Client: My target is nuclear transport factor 2, which carries Ran into the nucleus.

Its sequence is: MSFPEIARAFVSHYYPTFDSGLSARNNLASLYRPESMLTWESNQVQGTQNIIAQLTKPGLEKVKHAVTTTDAQPSPGNGVVVVVTGSMVIDEAYDKPLTFTETFHLQPIPGQPGGFFVYNQIFKLILG

My starting minibinder, 74 residues long, is: MTERERERRRQLKRILERLARAEGVSLDSPEYRALRRRFDRMGPQLAGMFLSAGTDEAQLDLFRRFRRYVRRNR

The predicted pose of the binder on its target:
Amino acid sequence: MSFPEIARAFVSHYYPTFDSGLSARNNLASLYRPESMLTWESNQVQGTQNIIAQLTKPGLEKVKHAVTTTDAQPSPGNGVVVVVTGSMVIDEAYDKPLTFTETFHLQPIPGQPGGFFVYNQIFKLILG
Amino acid sequence: MTERERERRRQLKRILERLARAEGVSLDSPEYRALRRRFDRMGPQLAGMFLSAGTDEAQLDLFRRFRRYVRRNR
């Protein structure tokens, strides 16, 4: 699979799973490893459990993402850097979407050809 | 306004007051009144972002960005 196809497949899985509620969002744990790191609005956490805890914190119970752009580049070690821009709605406030950008650095899973995990991730609101 | 919305507004007010005090913004100041008006207008999504900040430092960082945004758009 080419790096644009890997990025598209990842984004098409990540956001719908995130947006399906807290129970489904816990299933994203399989995307992370102990070395994975997330920066969520300047809060840095590392490791699967800490990352999922951040993504499921109070205030994030109801989220819907709308992806506007997805761009990808190859990275060393057969990795893929993915940059997303879009909008998100929290607590069904569809008249007041928040603009965001998010970056994922995907790396191959050792011993699993074609498998990728999130090595690094950055989420940031864009306040106008 | 529902009871849930009213409780969320009280929660947000307490958060905004705490962060303003931590940054030396007087609650009686014109700046605090402008921050309060914009915070109230942005509604539950801004609240969600403040509530989901993982640490006091992350909340303060978001507050500082919000403060700059309000200054630029006054």

What is the site like?

Consultant: It spans strands, loops and part of a helix. The target presents hydrophobic W40, L60, I90, L98, L125 and L127, along with charged E41, E61, D91 and K96. All the structures and outcomes I describe are computed predictions about the interface, not measurements. Each design is compared with the baseline, the best sequence so far.

Client: Would L62Y/R72V likely compromise the binder's hold on the target?

Consultant: Yes, the predicted hold weakens. In binder helix 4, L62 only grazes target E41, and R72 target G128. With both replaced, the binder has no reliable placement, and neither replacement can be blamed alone.

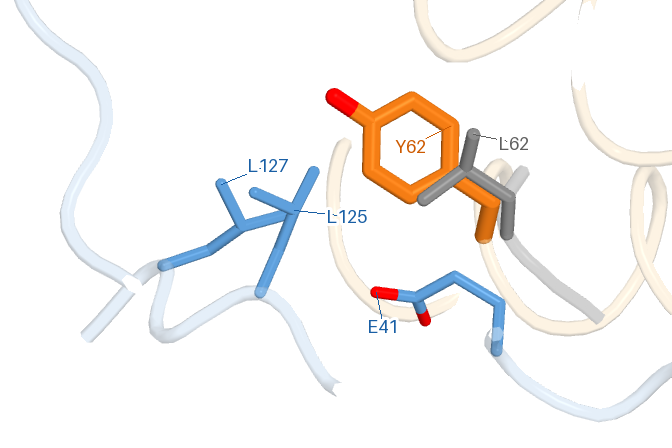
L62Y near target E41, L125 and L127, with the old side chain gray, the new one orange and target residues blue. Dashes in these pictures mark polar contacts in a single prediction; some don't hold up in repeat predictions, and the text doesn't count them.

Client: R4H/S52R would impair recognition of the target. True?

Consultant: True, predicted recognition suffers. Binder R4, in helix 1, brushes target D91, while S52, in helix 3, rests against target L60 and makes a backbone hydrogen bond to Q54. The variant's pose is uncertain. Arginine may crowd position 52, but its effect isn't isolated.

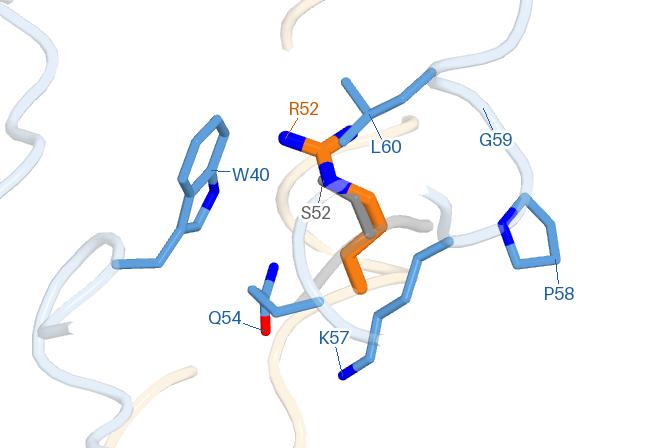
S52R beside target W40, Q54, K57 and L60.

Client: Does the R4Y variant lose affinity?

Consultant: No, predicted affinity is about the same. The tyrosine hydrogen-bonds to target E61, replacing arginine's faint contact with target D91. A new hydrogen bond need not bring a net gain, and R4 stays.

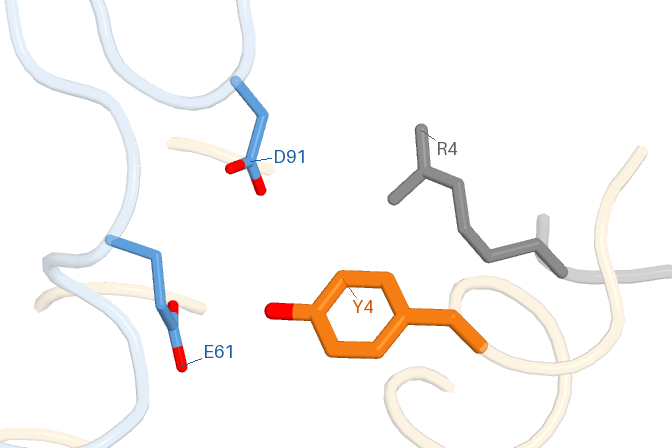
R4Y with target E61 and D91.

Client: Is binding preserved in the L51W variant?

Consultant: No, it's predicted to fall. L51, in binder helix 3, lies against target G59. Tryptophan gives no dependable pose, perhaps because its large ring cannot fit so close to the target's backbone.

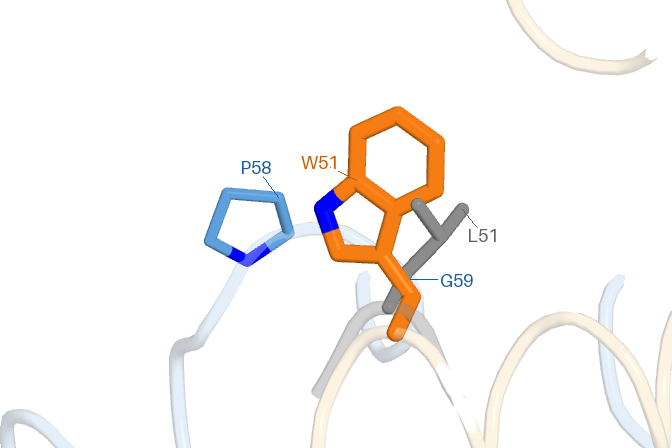
L51W next to target P58 and G59.

Client: Say whether R8K raises binding.

Consultant: It doesn't; computed binding is flat. This helix 1 position trades a salt bridge with target D91 for one with target E61. Either positive side chain seems able to find an acidic partner, and the baseline keeps R8.

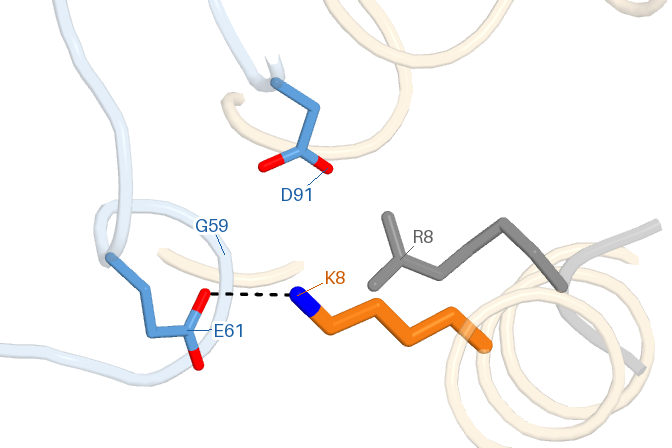
R8K with target G59, E61 and D91.

Client: I'm curious whether Q45F/R72N leaves the target bound more firmly than the baseline does.

Consultant: No, less firmly in the prediction. Binder Q45, in helix 3, sits against target I90, K96 and L98 and hydrogen-bonds to the K96 backbone, whereas binder R72 hardly reaches the target. The variant cannot be placed with confidence. Phenylalanine's inability to form that bond may matter, though R72N could contribute.

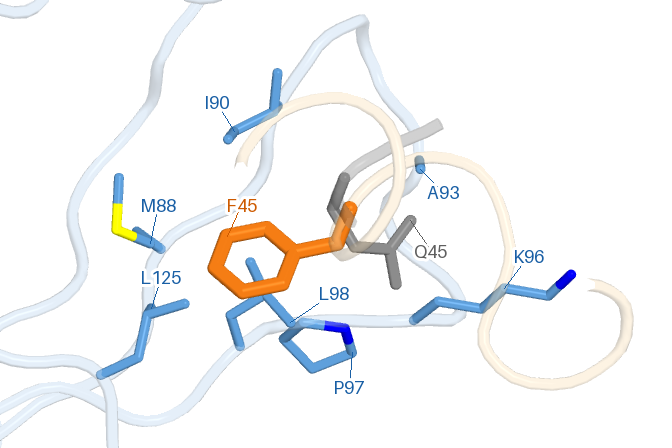
Q45F, laid onto the earlier design's pose, near target I90, K96 and L98.

Client: Would M49I likely compromise the hold?

Consultant: Unlikely; the hold is predicted to tighten. In binder helix 3, M49 contacts target W40, I90, F123 and L125, while isoleucine contacts I90, L98 and L125. Binder Q45 shifts its packing from target K96 and L98 to A93, and binder F66 meets target L127. A shorter, branched side chain may settle into this hydrophobic patch with less flexibility to lose. M49I joins the baseline.

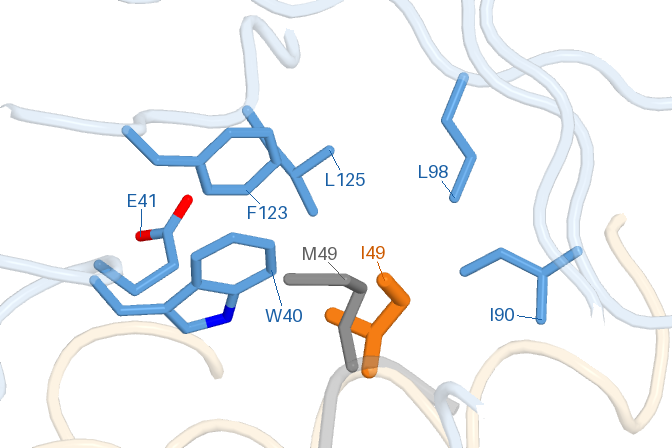
M49I among target W40, I90, L98, F123 and L125.

Client: K13E would impair recognition. True?

Consultant: True, as modelled. Neither side chain at this helix 1 position steadily contacts the target, so direct contacts don't explain it. Elsewhere, among other shifts, binder I49 loses target L98 and binder F66 loses target L127. The charge reversal may act indirectly.

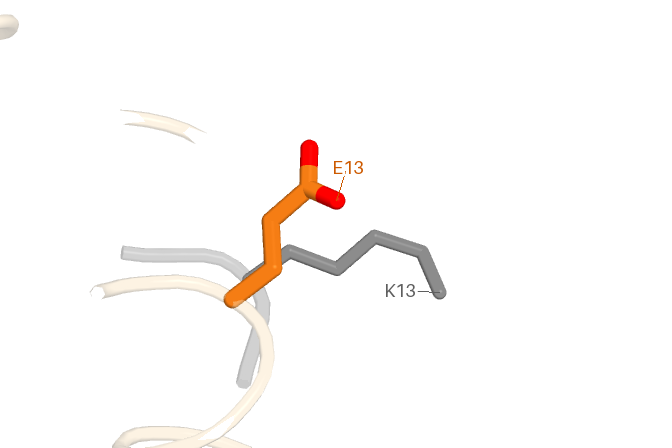
K13E, with no target residue close enough to draw.

Client: Does the D61L/L62P variant lose affinity?

Consultant: Yes, the predicted loss is large. In binder helix 4, D61 touches and hydrogen-bonds to target S42, while L62 skims target E41, L125 and L127. No trustworthy pose emerges afterward. Leucine's side chain cannot hydrogen-bond, and proline tends to break helices, so either could be responsible.

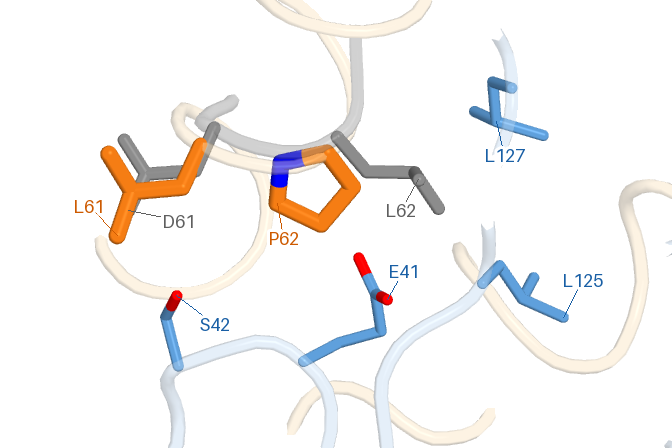
D61L/L62P near target E41, S42, L125 and L127.

Client: Is binding preserved with L46E?

Consultant: No, predicted binding drops sharply. L46, in binder helix 3, leans on target L98, and glutamate leaves the binding arrangement unresolved. Pressing a charge against a hydrophobic surface probably costs it water without supplying a partner.

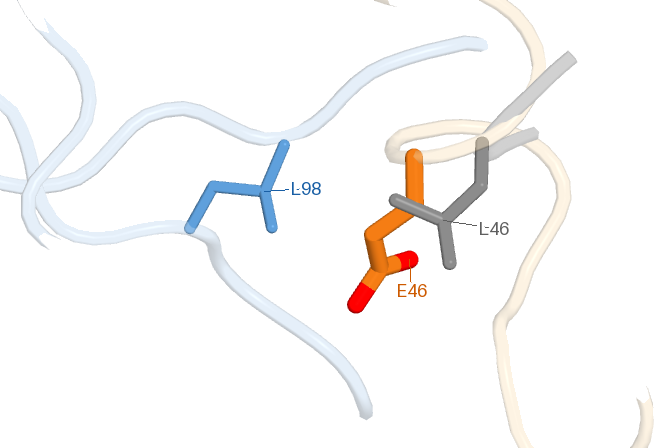
L46E beside target L98.

Client: Say whether G48V raises binding.

Consultant: It does, by a large predicted margin. G48, in binder helix 3, scarcely meets target P58 and G59, but valine nestles against target G59, L60 and I90. It plausibly fills an empty space, and may also steady the helix. Binder R38 and S52 gain hydrogen bonds involving backbone, to target L127 and K57 respectively, although S52 leaves target L60 and binder R8 loses a salt bridge to target E61. G48V is carried forward with M49I.

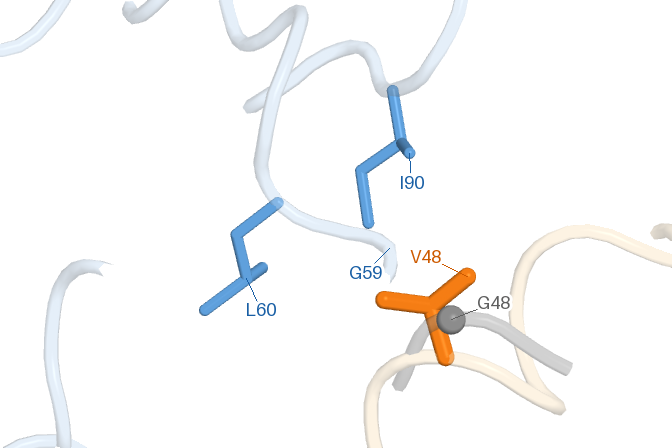
G48V with target G59, L60 and I90.

Client: I'd like to know whether G54Q leaves the target bound more firmly.

Consultant: No, far less firmly, by prediction. G54, in the loop after binder helix 3, just brushes target K57, and glutamine yields no convincing pose. The turn may need backbone angles that glycine adopts most easily.

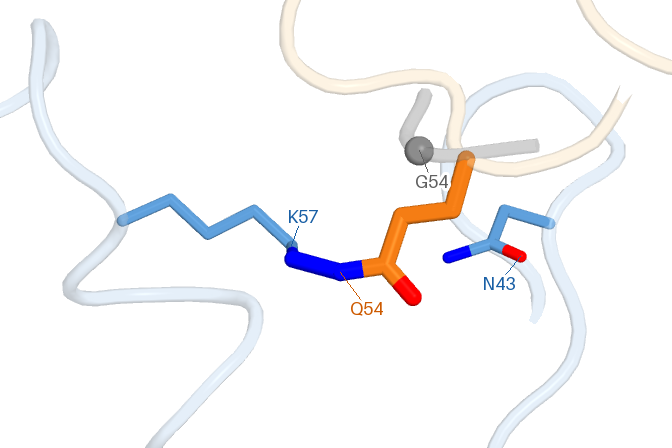
G54Q near target N43 and K57.

Client: Would G43A likely compromise the hold?

Consultant: Yes, the predicted hold weakens greatly. G43, in the loop before binder helix 3, grazes target K96. Alanine has no lasting target contact, and binder R9 now lies near target K96, positive against positive. That repulsion or a strained turn could explain the cost of one methyl group.

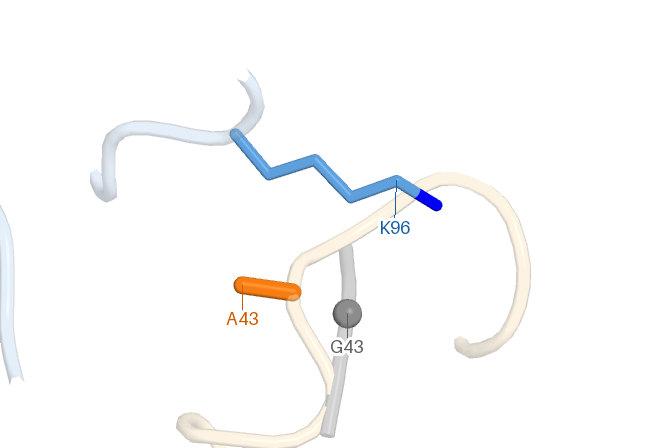
G43A beside target K96.

Client: R72Q would impair recognition. True?

Consultant: Not true; predicted recognition stays steady. In this baseline, neither side chain at that helix 4 position keeps contact with the target, which fits the lack of effect. R72 stays.

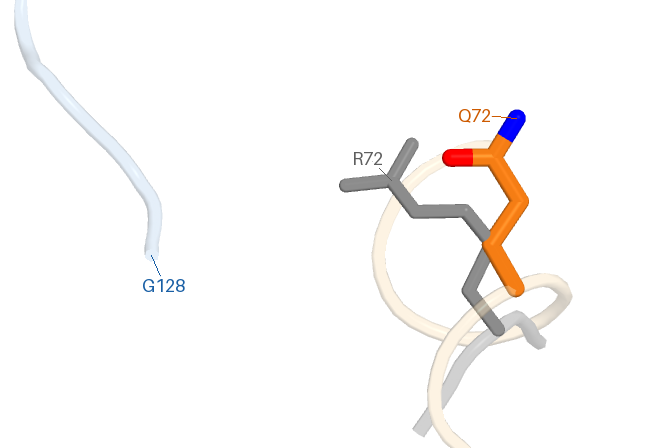
R72Q near target G128.

Client: Does the T55Y variant lose affinity?

Consultant: Yes, much of its predicted affinity. Both side chains in this binder loop only skim target N43. Elsewhere, binder Q45 gains hydrogen bonds to the target backbone, but binder R38 loses its bond to target L127, and binder R4 and I49 lose packing against target D91 and L98, respectively. The bulky ring may shift how the binder sits.

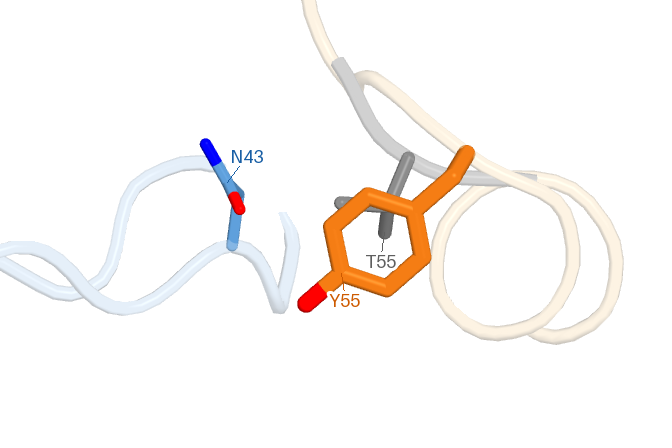
T55Y beside target N43.

Client: Is binding preserved in the V48I/F66V variant?

Consultant: No, it's greatly reduced in the model. Binder I48 keeps target G59 and L60 but loses I90. In binder helix 4, V66 still touches target L127, as phenylalanine does, but binder Y69 loses that contact. Isoleucine may overfill its space, or valine may support helix 4 poorly; this design cannot separate the two.

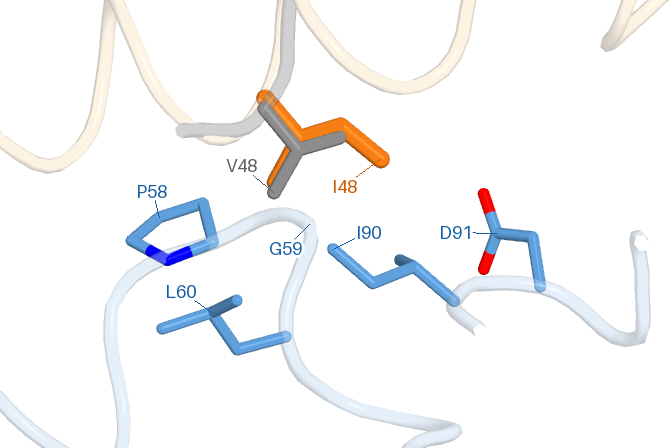
V48I among target G59, L60 and I90.

Client: Say whether A53S raises binding.

Consultant: It doesn't; it lowers predicted binding. At this end of binder helix 3, both side chains lightly touch target W40, E41, N43 and K57, but binder D61 loses its hydrogen bond to target S42. The added hydroxyl may be poorly accommodated, and serine favors helices less than alanine does.

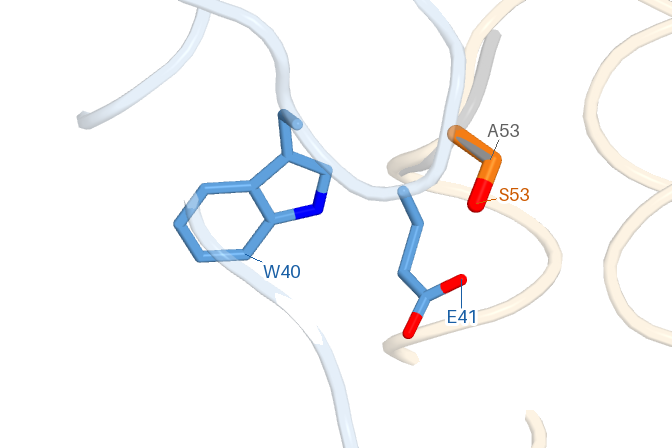
A53S near target W40 and E41.

Client: I wonder whether F39A/S52A leaves the target bound more firmly than the baseline does.

Consultant: Yes, more firmly, as computed. Position 39, in binder helix 2, has no stable target contact either way. Binder A52 gives up serine's hydrogen bond to target W40 but still rests on that ring and keeps the backbone bonds to target Q54 and K57. Binder M42 gains target L127, and binder I49 trades target I90 for W40. Smaller side chains may let the helices resettle, though neither replacement earns the credit alone. Both are kept.

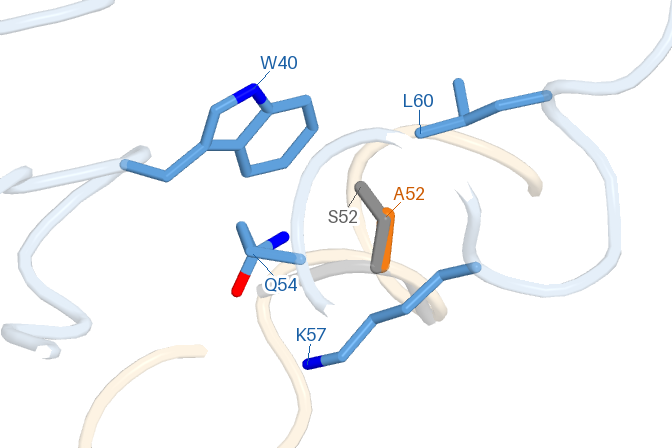
S52A with target W40, Q54, K57 and L60.

Client: Which design is best overall?

Consultant: The one carrying F39A/G48V/M49I/S52A. It is predicted to bind far better than the start, with a confidently modelled interface.

Its sequence is: MTERERERRRQLKRILERLARAEGVSLDSPEYRALRRRADRMGPQLAVIFLAAGTDEAQLDLFRRFRRYVRRNR

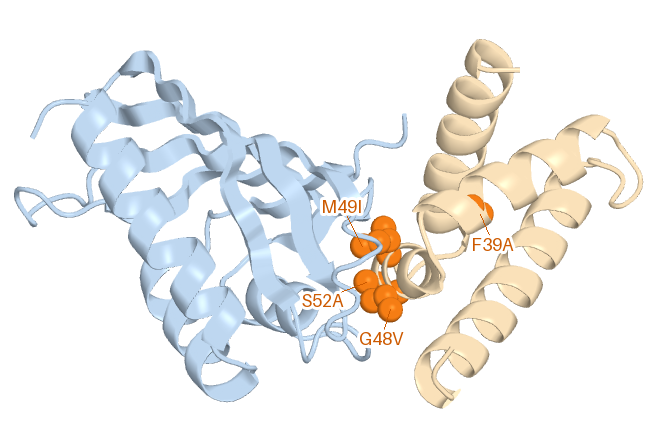
The whole final complex, with the target pale blue, the binder pale orange and side chains that differ from the start as orange spheres.

Client: So what does this target want from a binder?

Consultant: The predictions favor compact hydrophobic side chains on binder helix 3: valine at 48 against target G59, L60 and I90, and isoleucine at 49 against target W40, L98 and L125. Alanine at 52, tested only alongside F39A, suits target W40 while its backbone supplies hydrogen bonds. The favored design also retains Q45, L46, L51 and A53.

Around that core, binder M42, F66 and Y69 cover target L127, whose backbone accepts a hydrogen bond from binder R38. Binder D61 meets target S42. Positive side chains complement the acidic edges, with binder R65 at target E41 and binder R4 and R8 at target D91, although tyrosine at 4 or lysine at 8 serves about as well in the starting design.

The predictions argue against replacing loop glycines 43 and 54, putting glutamate at 13 or 46, adding large rings at 51 or 55, or placing serine at 53. Proline at 62, arginine at 52, phenylalanine at 45 and isoleucine at 48 also warrant caution, though each appears only with a second replacement.